# Shaping a minibinder around a proline on PurS

Let us begin with a proline. It sits on our target just where a loop gives way to an alanine-rich helix, and its rigid ring offers a small nonpolar surface for a partner to close around. The target is PurS, a subunit of phosphoribosylformylglycinamidine synthase, from Synechococcus sp. TMED19.

Here is its sequence: MARFHARVQVQLRPSVLDPAGEATRAAAAGLGVEGLQTLRIGKAVELSLDADSEDLAREQVQLLCARLLANPVTENWTMSLEEQKA

And here is our starting minibinder, 64 residues long: SALRRKFQRILERYIAQNTRLIEEYRRENGLEDDDEEYIIILAHFRAYIETFLGYAAFFLAIFQ

Predicted complex (target, then binder):
Amino acid sequence: MARFHARVQVQLRPSVLDPAGEATRAAAAGLGVEGLQTLRIGKAVELSLDADSEDLAREQVQLLCARLLANPVTENWTMSLEEQKA
Amino acid sequence: SALRRKFQRILERYIAQNTRLIEEYRRENGLEDDDEEYIIILAHFRAYIETFLGYAAFFLAIFQ
């Protein structure tokens, strides 16, 4: 049993409208930042879990990403996994 | 206000696009109304609307 740290990035697919990003871009113009061509807001998720192996830890994090953390209809995700030392 | 109407139109476009994409995904994957995957997809859709409304309310308070 070892402890693992995972970092997950979830973002909307490029073809999917990001209303929060558009609202933020509009607000930035109010601050004088007028050259923003794009602004996209995503989710950063950090977690730790105990697992018997790195392969099992990866499978479990991938399950979370695919079934819970990301909307499979609109989002892509990437992950990294690192074993934490005691 | 002009900013509020812009945010309303952005939300309308999001709902229309996502409703269409969710229905297409449901058909392609054979999801029924009680399938856990479909329930989670709908929860994501609703949660993002709440997130957007938070951004919108915050920016309107700053710039209106």

That proline is the target's P19. The binder surrounds it with I10 and Y14 from helix 1, and Y48 and F52 from helix 2. To one side, the end of helix 2 follows the target helix from A23 to L31. To the other, the binder meets the target loops at S15 to L17 and A70 to V73.

All the structures here are modeled, so every effect on binding is a prediction and not a measurement. Each design is built from, and compared with, the best one so far, which we will call the working design.

## 1. F59L

Near the end of binder helix 2, F59 lies against the target's A23, T24 and A27. We change it to leucine, and by the model the design is far more likely to bind.

Leucine keeps A23 and A27 but lets go of T24. Elsewhere, binder F52 now reaches target A20 and A23, and binder E36 forms a salt bridge with target R67. A less bulky side chain may let the helix settle better against this shallow surface. We carry F59L forward.

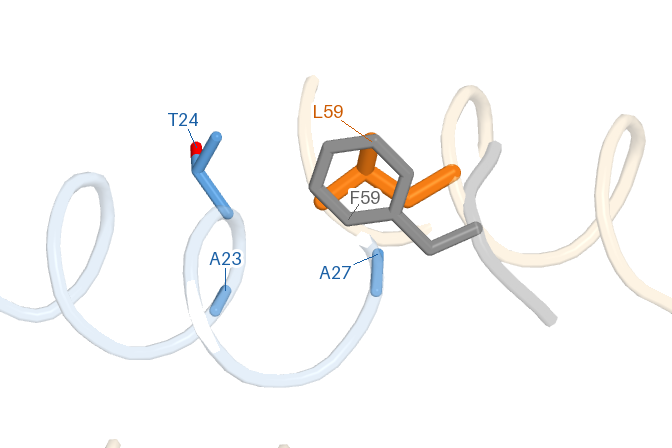
F59L beside target A23, T24 and A27, with the old side chain in gray, the new one in orange and target residues in blue. The close-ups each come from a single predicted structure, whose polar contacts are dashed; the discussion ignores those that don't recur across predictions.

## 2. L59V

Now take that leucine, resting on target A23 and A27, and shorten it to valine. The predicted effect is negative.

Valine touches the same alanines, but binder F52 loses target A20 and A23, and binder K6 loses target A26. Some packing appears elsewhere, which suggests a shifted fit. Valine is short, beta-branched and less comfortable in a helix, so leucine probably sets the spacing better. L59 stays.

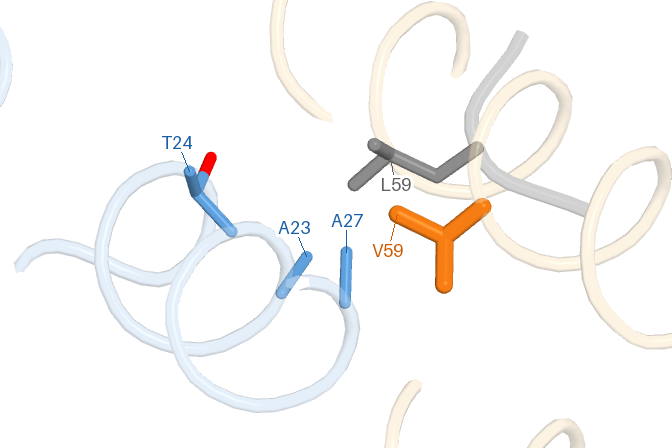
L59V with target A23, T24 and A27.

## 3. Q17R

On binder helix 1, Q17 hydrogen-bonds to the backbone of target S15 and L17. Changing it to arginine is predicted to destabilize the complex greatly.

Arginine finds no lasting contact. A glutamine amide can both donate and accept hydrogen bonds, which suits exposed backbone, whereas arginine's longer side chain only donates. That mismatch is the likely cost.

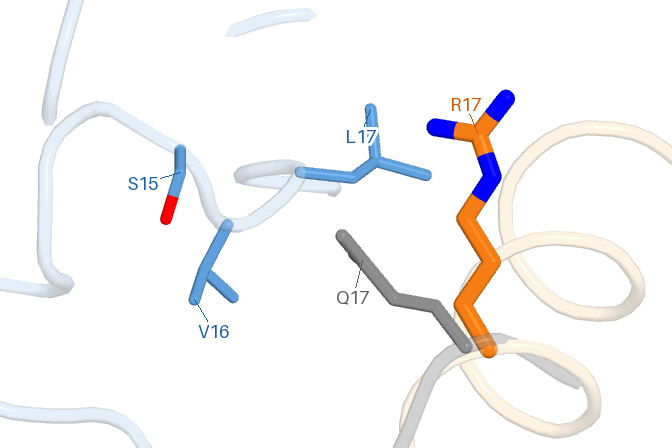
Q17R with target S15, V16 and L17.

## 4. Y14E and F45M

Binder Y14, which leans on target P19, becomes glutamate, while F45 in helix 2, which only grazes target N71, becomes methionine. The predicted effect is strongly negative.

The model cannot place this binder reliably, so we have no new contacts to read. Putting a charge against the proline is a plausible cause, though we cannot separate the two changes.

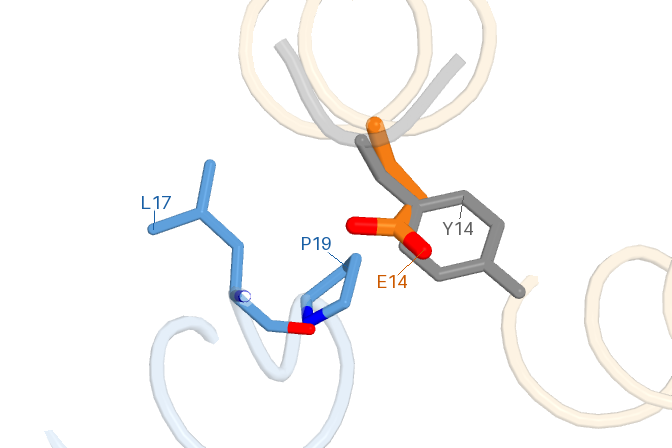
Y14E with target L17 and P19.

## 5. L21V and F52E

In binder helix 1, L21 brushes target V16, V73 and T74, and it becomes valine. Binder F52, covering target P19, A20 and A23, becomes glutamate. This design is much less likely to bind, by the model.

No dependable arrangement of the complex emerges. Proline and alanine side chains offer nothing to offset a buried carboxylate, so F52E is a natural suspect, but L21V may contribute.

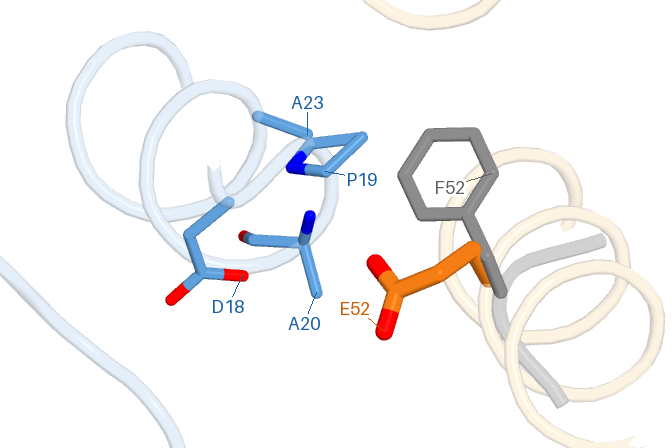
F52E with target D18, P19, A20 and A23.

## 6. L59F and F63L

Here two residues of binder helix 2 trade identities. L59, on target A23 and A27, returns to phenylalanine, and F63, on target A27 and L31, becomes leucine. The swap is predicted to destabilize the complex severely.

F59 regains target T24, while L63 reaches only A27. Binder F52 loses target A20 and A23, and binder Y55 loses its hydrogen bond to target T24. This fits the idea that a ring at 59 props the helix away, and leaves the separate cost of F63L unknown.

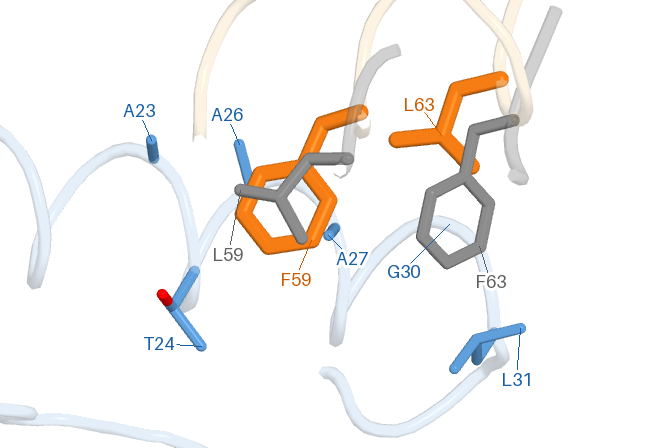
L59F and F63L along target A23, T24, A26, A27, G30 and L31.

## 7. I10H and E36D

Binder I10, in contact with target P19 and E22, becomes histidine. Binder E36, the salt-bridge partner of target R67, becomes aspartate. By the model, the result is less likely to bind.

Histidine keeps the same neighbors, but the salt bridge disappears, probably because aspartate is a carbon shorter. Some packing along the target helix goes too. Either change could be responsible.

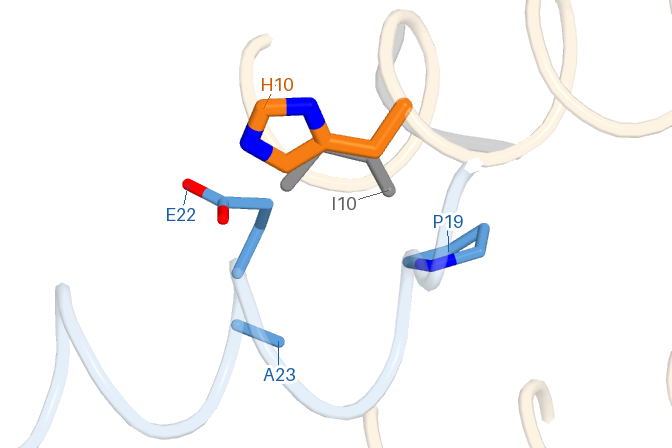
I10H with target P19, E22 and A23.

## 8. Y25I

Late in binder helix 1, Y25 rests on target V73. What happens with isoleucine there? The predicted effect is negative, and large.

The binder's position becomes uncertain. Being hydrophobic is apparently not enough here, and it may take the reach of the tyrosine ring to cover that loop.

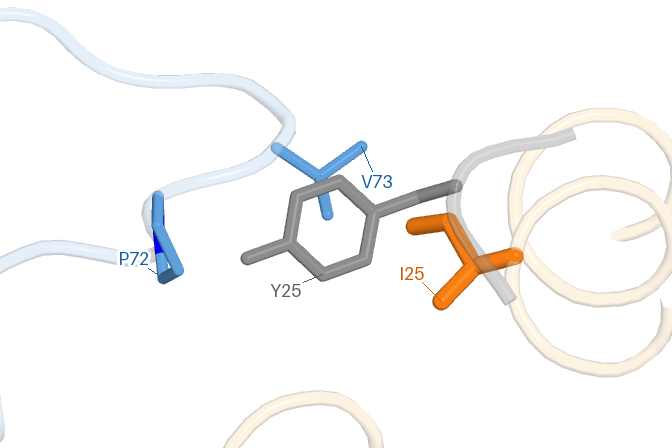
Y25I with target P72 and V73.

## 9. I41D

From helix 2, binder I41 meets the same target loop at P72 and V73. With aspartate in its place, the model makes binding far less likely.

It offers no trustworthy placement either. We can infer that aspartate removes nonpolar packing and asks a charge to shed water beside side chains that cannot pair with it.

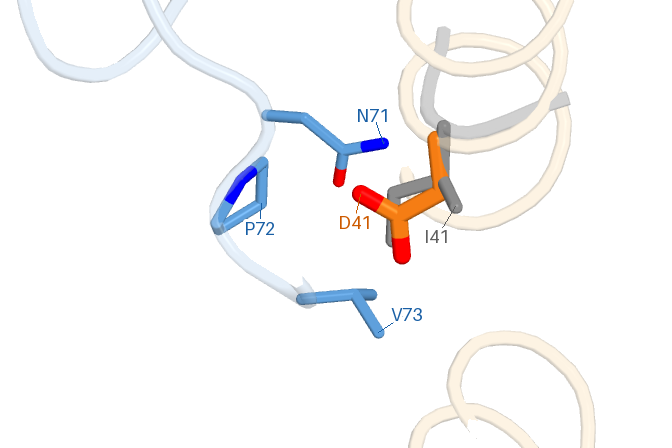
I41D, laid onto the earlier design's pose, with target N71, P72 and V73.

## 10. Y14I

We return to binder Y14, against target P19, and change it alone to isoleucine. This is predicted to destabilize the complex sharply.

As with the design containing Y14E, the model settles on no clear complex. This time there is no new charge or second change to blame, which suggests that the proline favors a broad aromatic face.

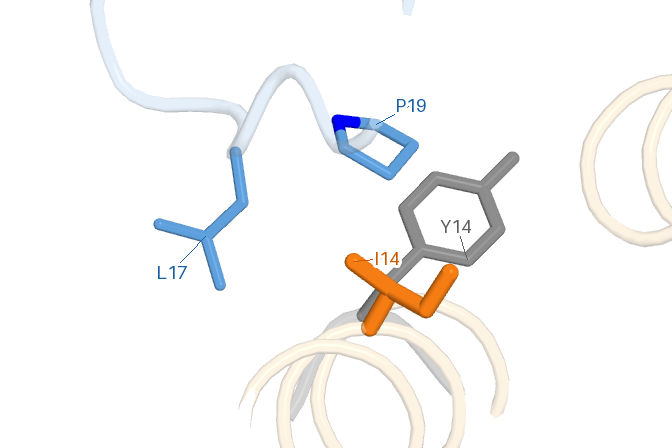
Y14I with target L17 and P19.

## 11. I41A and F52H

Binder I41, on target P72 and V73, shrinks to alanine, and binder F52, on target P19, A20 and A23, becomes histidine. Together they have a strongly negative predicted effect.

The pose is too uncertain to interpret. Alanine may leave a gap at the loop, and histidine brings polarity to a nonpolar patch, but we cannot apportion the loss.

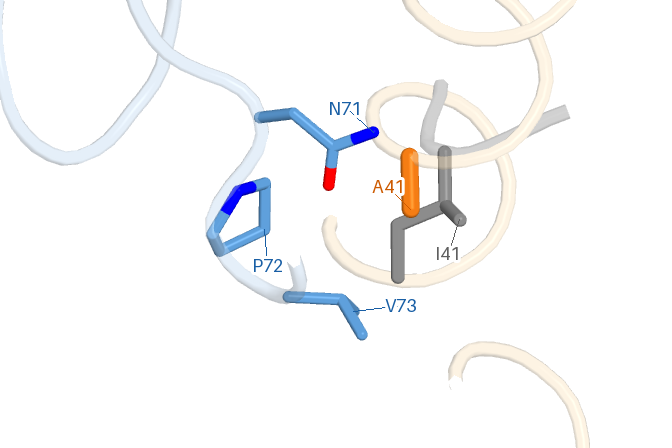
I41A with target N71, P72 and V73.

## 12. K6T and Y48Q

In binder helix 1, K6 touches target A26, and it becomes threonine. Binder Y48, which contacts target P19 and hydrogen-bonds to the backbone of A20, becomes glutamine. The pair is predicted to stabilize the complex.

T6 hardly reaches A26, while Q48 takes a different hydrogen-bond partner, target N71. Binder I10 gains target A23. Binder H44 shifts a backbone hydrogen bond from target L68 to R67, and now packs against L68. The slimmer amide may suit the polar space beside N71, although K6T could share the credit. Both changes join the working design.

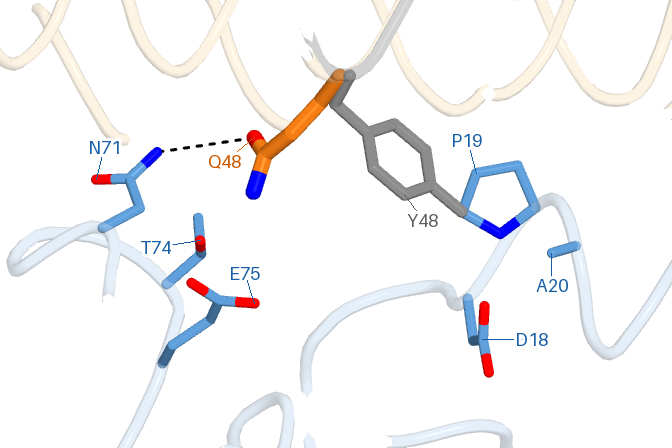
Y48Q with target D18, P19, A20, N71, T74 and E75.

## 13. A47N

Next door in binder helix 2, A47 makes no consistent contact with the target. It becomes asparagine, and the design is more likely to bind, by the model.

N47 has no regular partner on the target either, so the contacts do not explain the gain. We carry A47N forward.

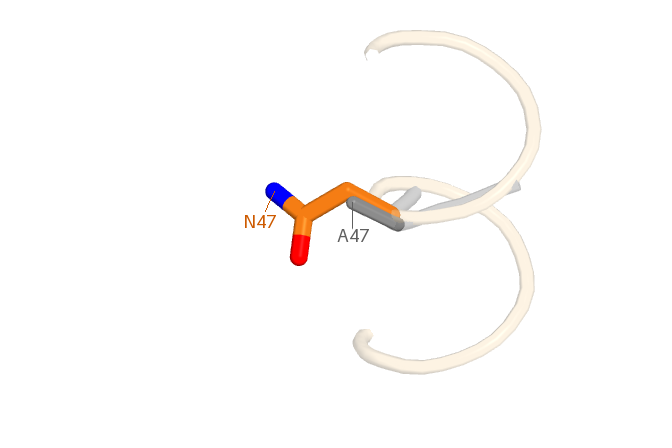
A47N, with no target residue close enough to be drawn.

## 14. I40A and Q48N

Both of these changes shorten side chains on binder helix 2. I40 lies against target R67, and Q48 hydrogen-bonds to target N71. The predicted effect is heavily negative.

Neither replacement keeps hold of the target. Binder E36 also loses its salt bridge, and binder H44 loses its bond to target R67 and its packing on L68. Insufficient reach, at either position or both, seems to loosen this whole region.

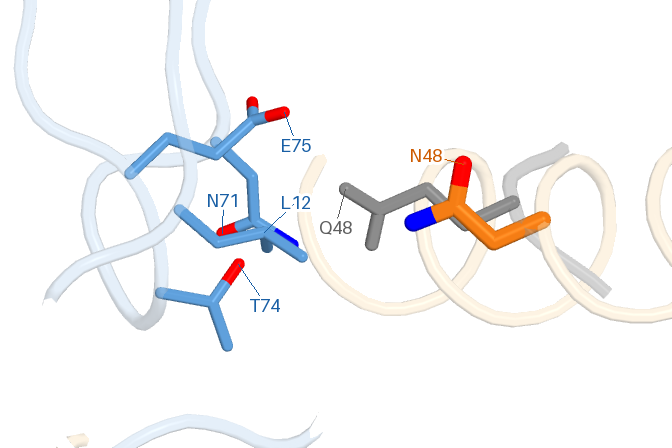
Q48N with target L12, N71, T74 and E75.

## 15. H44N and F52W

Binder H44 hydrogen-bonds to the backbone of target R67 and A70 and nestles against L68, A70 and N71. It becomes asparagine, while binder F52, over target P19, A20 and A23, grows to tryptophan. By the model, binding is far less likely.

We get no convincing pose. Tryptophan may be too large for its place, and asparagine may fail to replace the histidine ring, but this design isolates neither.

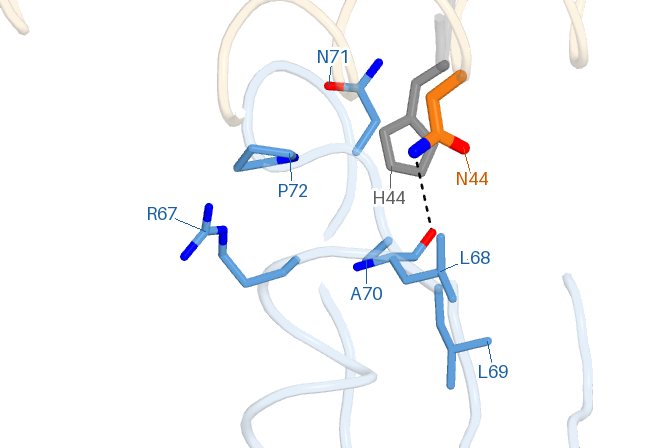
H44N with the target stretch from R67 to P72.

## 16. F52I

Now binder F52 alone changes, offering isoleucine to target P19, A20 and A23. The change is predicted to destabilize the complex by a wide margin.

Isoleucine retains only P19. On the other binder helix, L3 loses target A26 and A27, and I10 loses target A23. The flat phenyl ring probably spans the proline and alanines in a way that helps seat both helices.

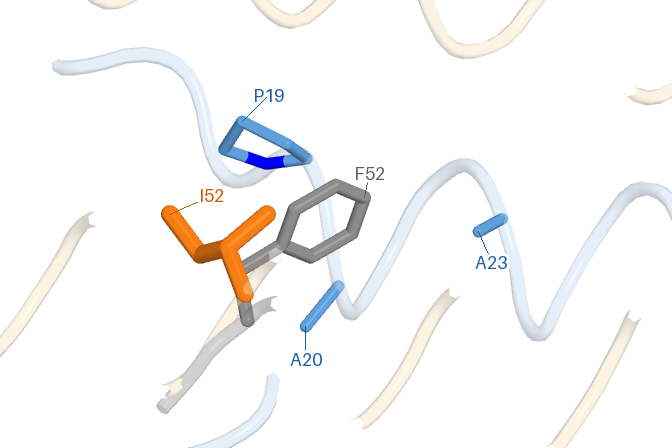
F52I with target P19, A20 and A23.

## 17. H44I

Binder H44, with its backbone bonds to target R67 and A70 and its packing on L68, A70 and N71, becomes isoleucine. The predicted effect is very negative.

Isoleucine touches only N71, and its side chain cannot hydrogen-bond. Binder Y25 gains target P72, but binder E36 and I40 both lose target R67. Histidine seems to anchor this stretch and hold its neighbors within reach. The working design keeps it.

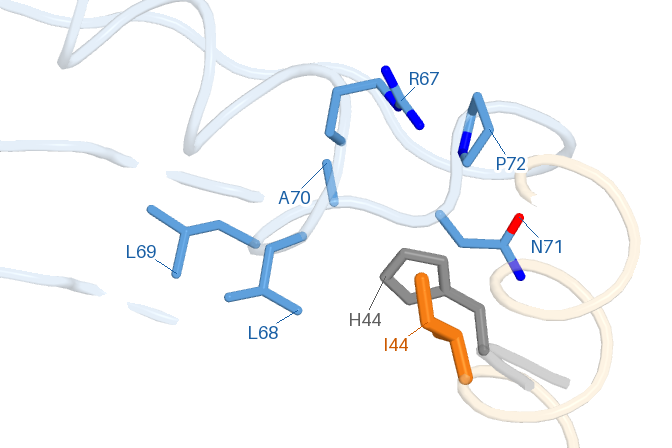
H44I with the target stretch from R67 to P72.

## What this target wants

The best design overall is design 13, carrying K6T, A47N, Y48Q and F59L. By the model, it is far more likely to bind than the starting design, and its interface is predicted with confidence.

Here is its sequence: SALRRTFQRILERYIAQNTRLIEEYRRENGLEDDDEEYIIILAHFRNQIETFLGYAAFLLAIFQ

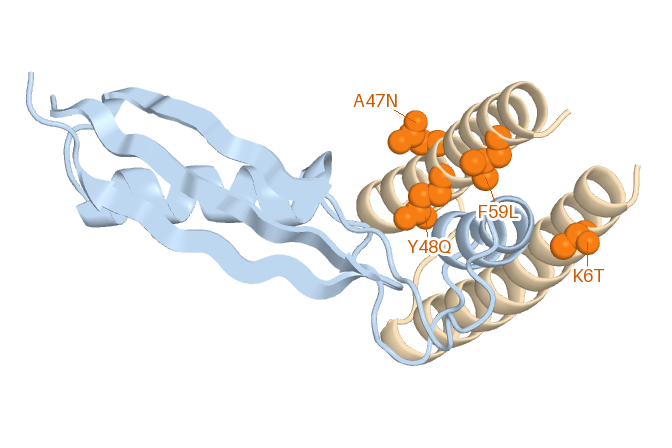
The whole final complex, with the target in pale blue, the binder in pale orange and side chains that differ from the start as orange spheres.

So we come back to the proline. Around target P19 and the adjoining alanines, the predictions favor aromatic rings, with tyrosine at binder position 14 and phenylalanine at 52. Isoleucine is a poor substitute at either. Farther along the target helix, they favor a medium-sized leucine at binder position 59 over phenylalanine or valine, with binder F63 retained near target L31.

At the target's P72 and V73, they favor substantial nonpolar surface from binder Y25 and I41. Where the target exposes backbone, they favor hydrogen-bonding side chains that fit it, namely binder Q17 and H44. Paired changes suggest, less firmly, that reach matters for binder Q48 at target N71, and for binder E36 and I40 at target R67. Asparagine is preferred to alanine at binder position 47, for no visible reason.

What the predictions advise against is placing charge on the nonpolar patches, trading the rings around the proline for branched side chains, and shortening or replacing the polar groups that just reach their partners.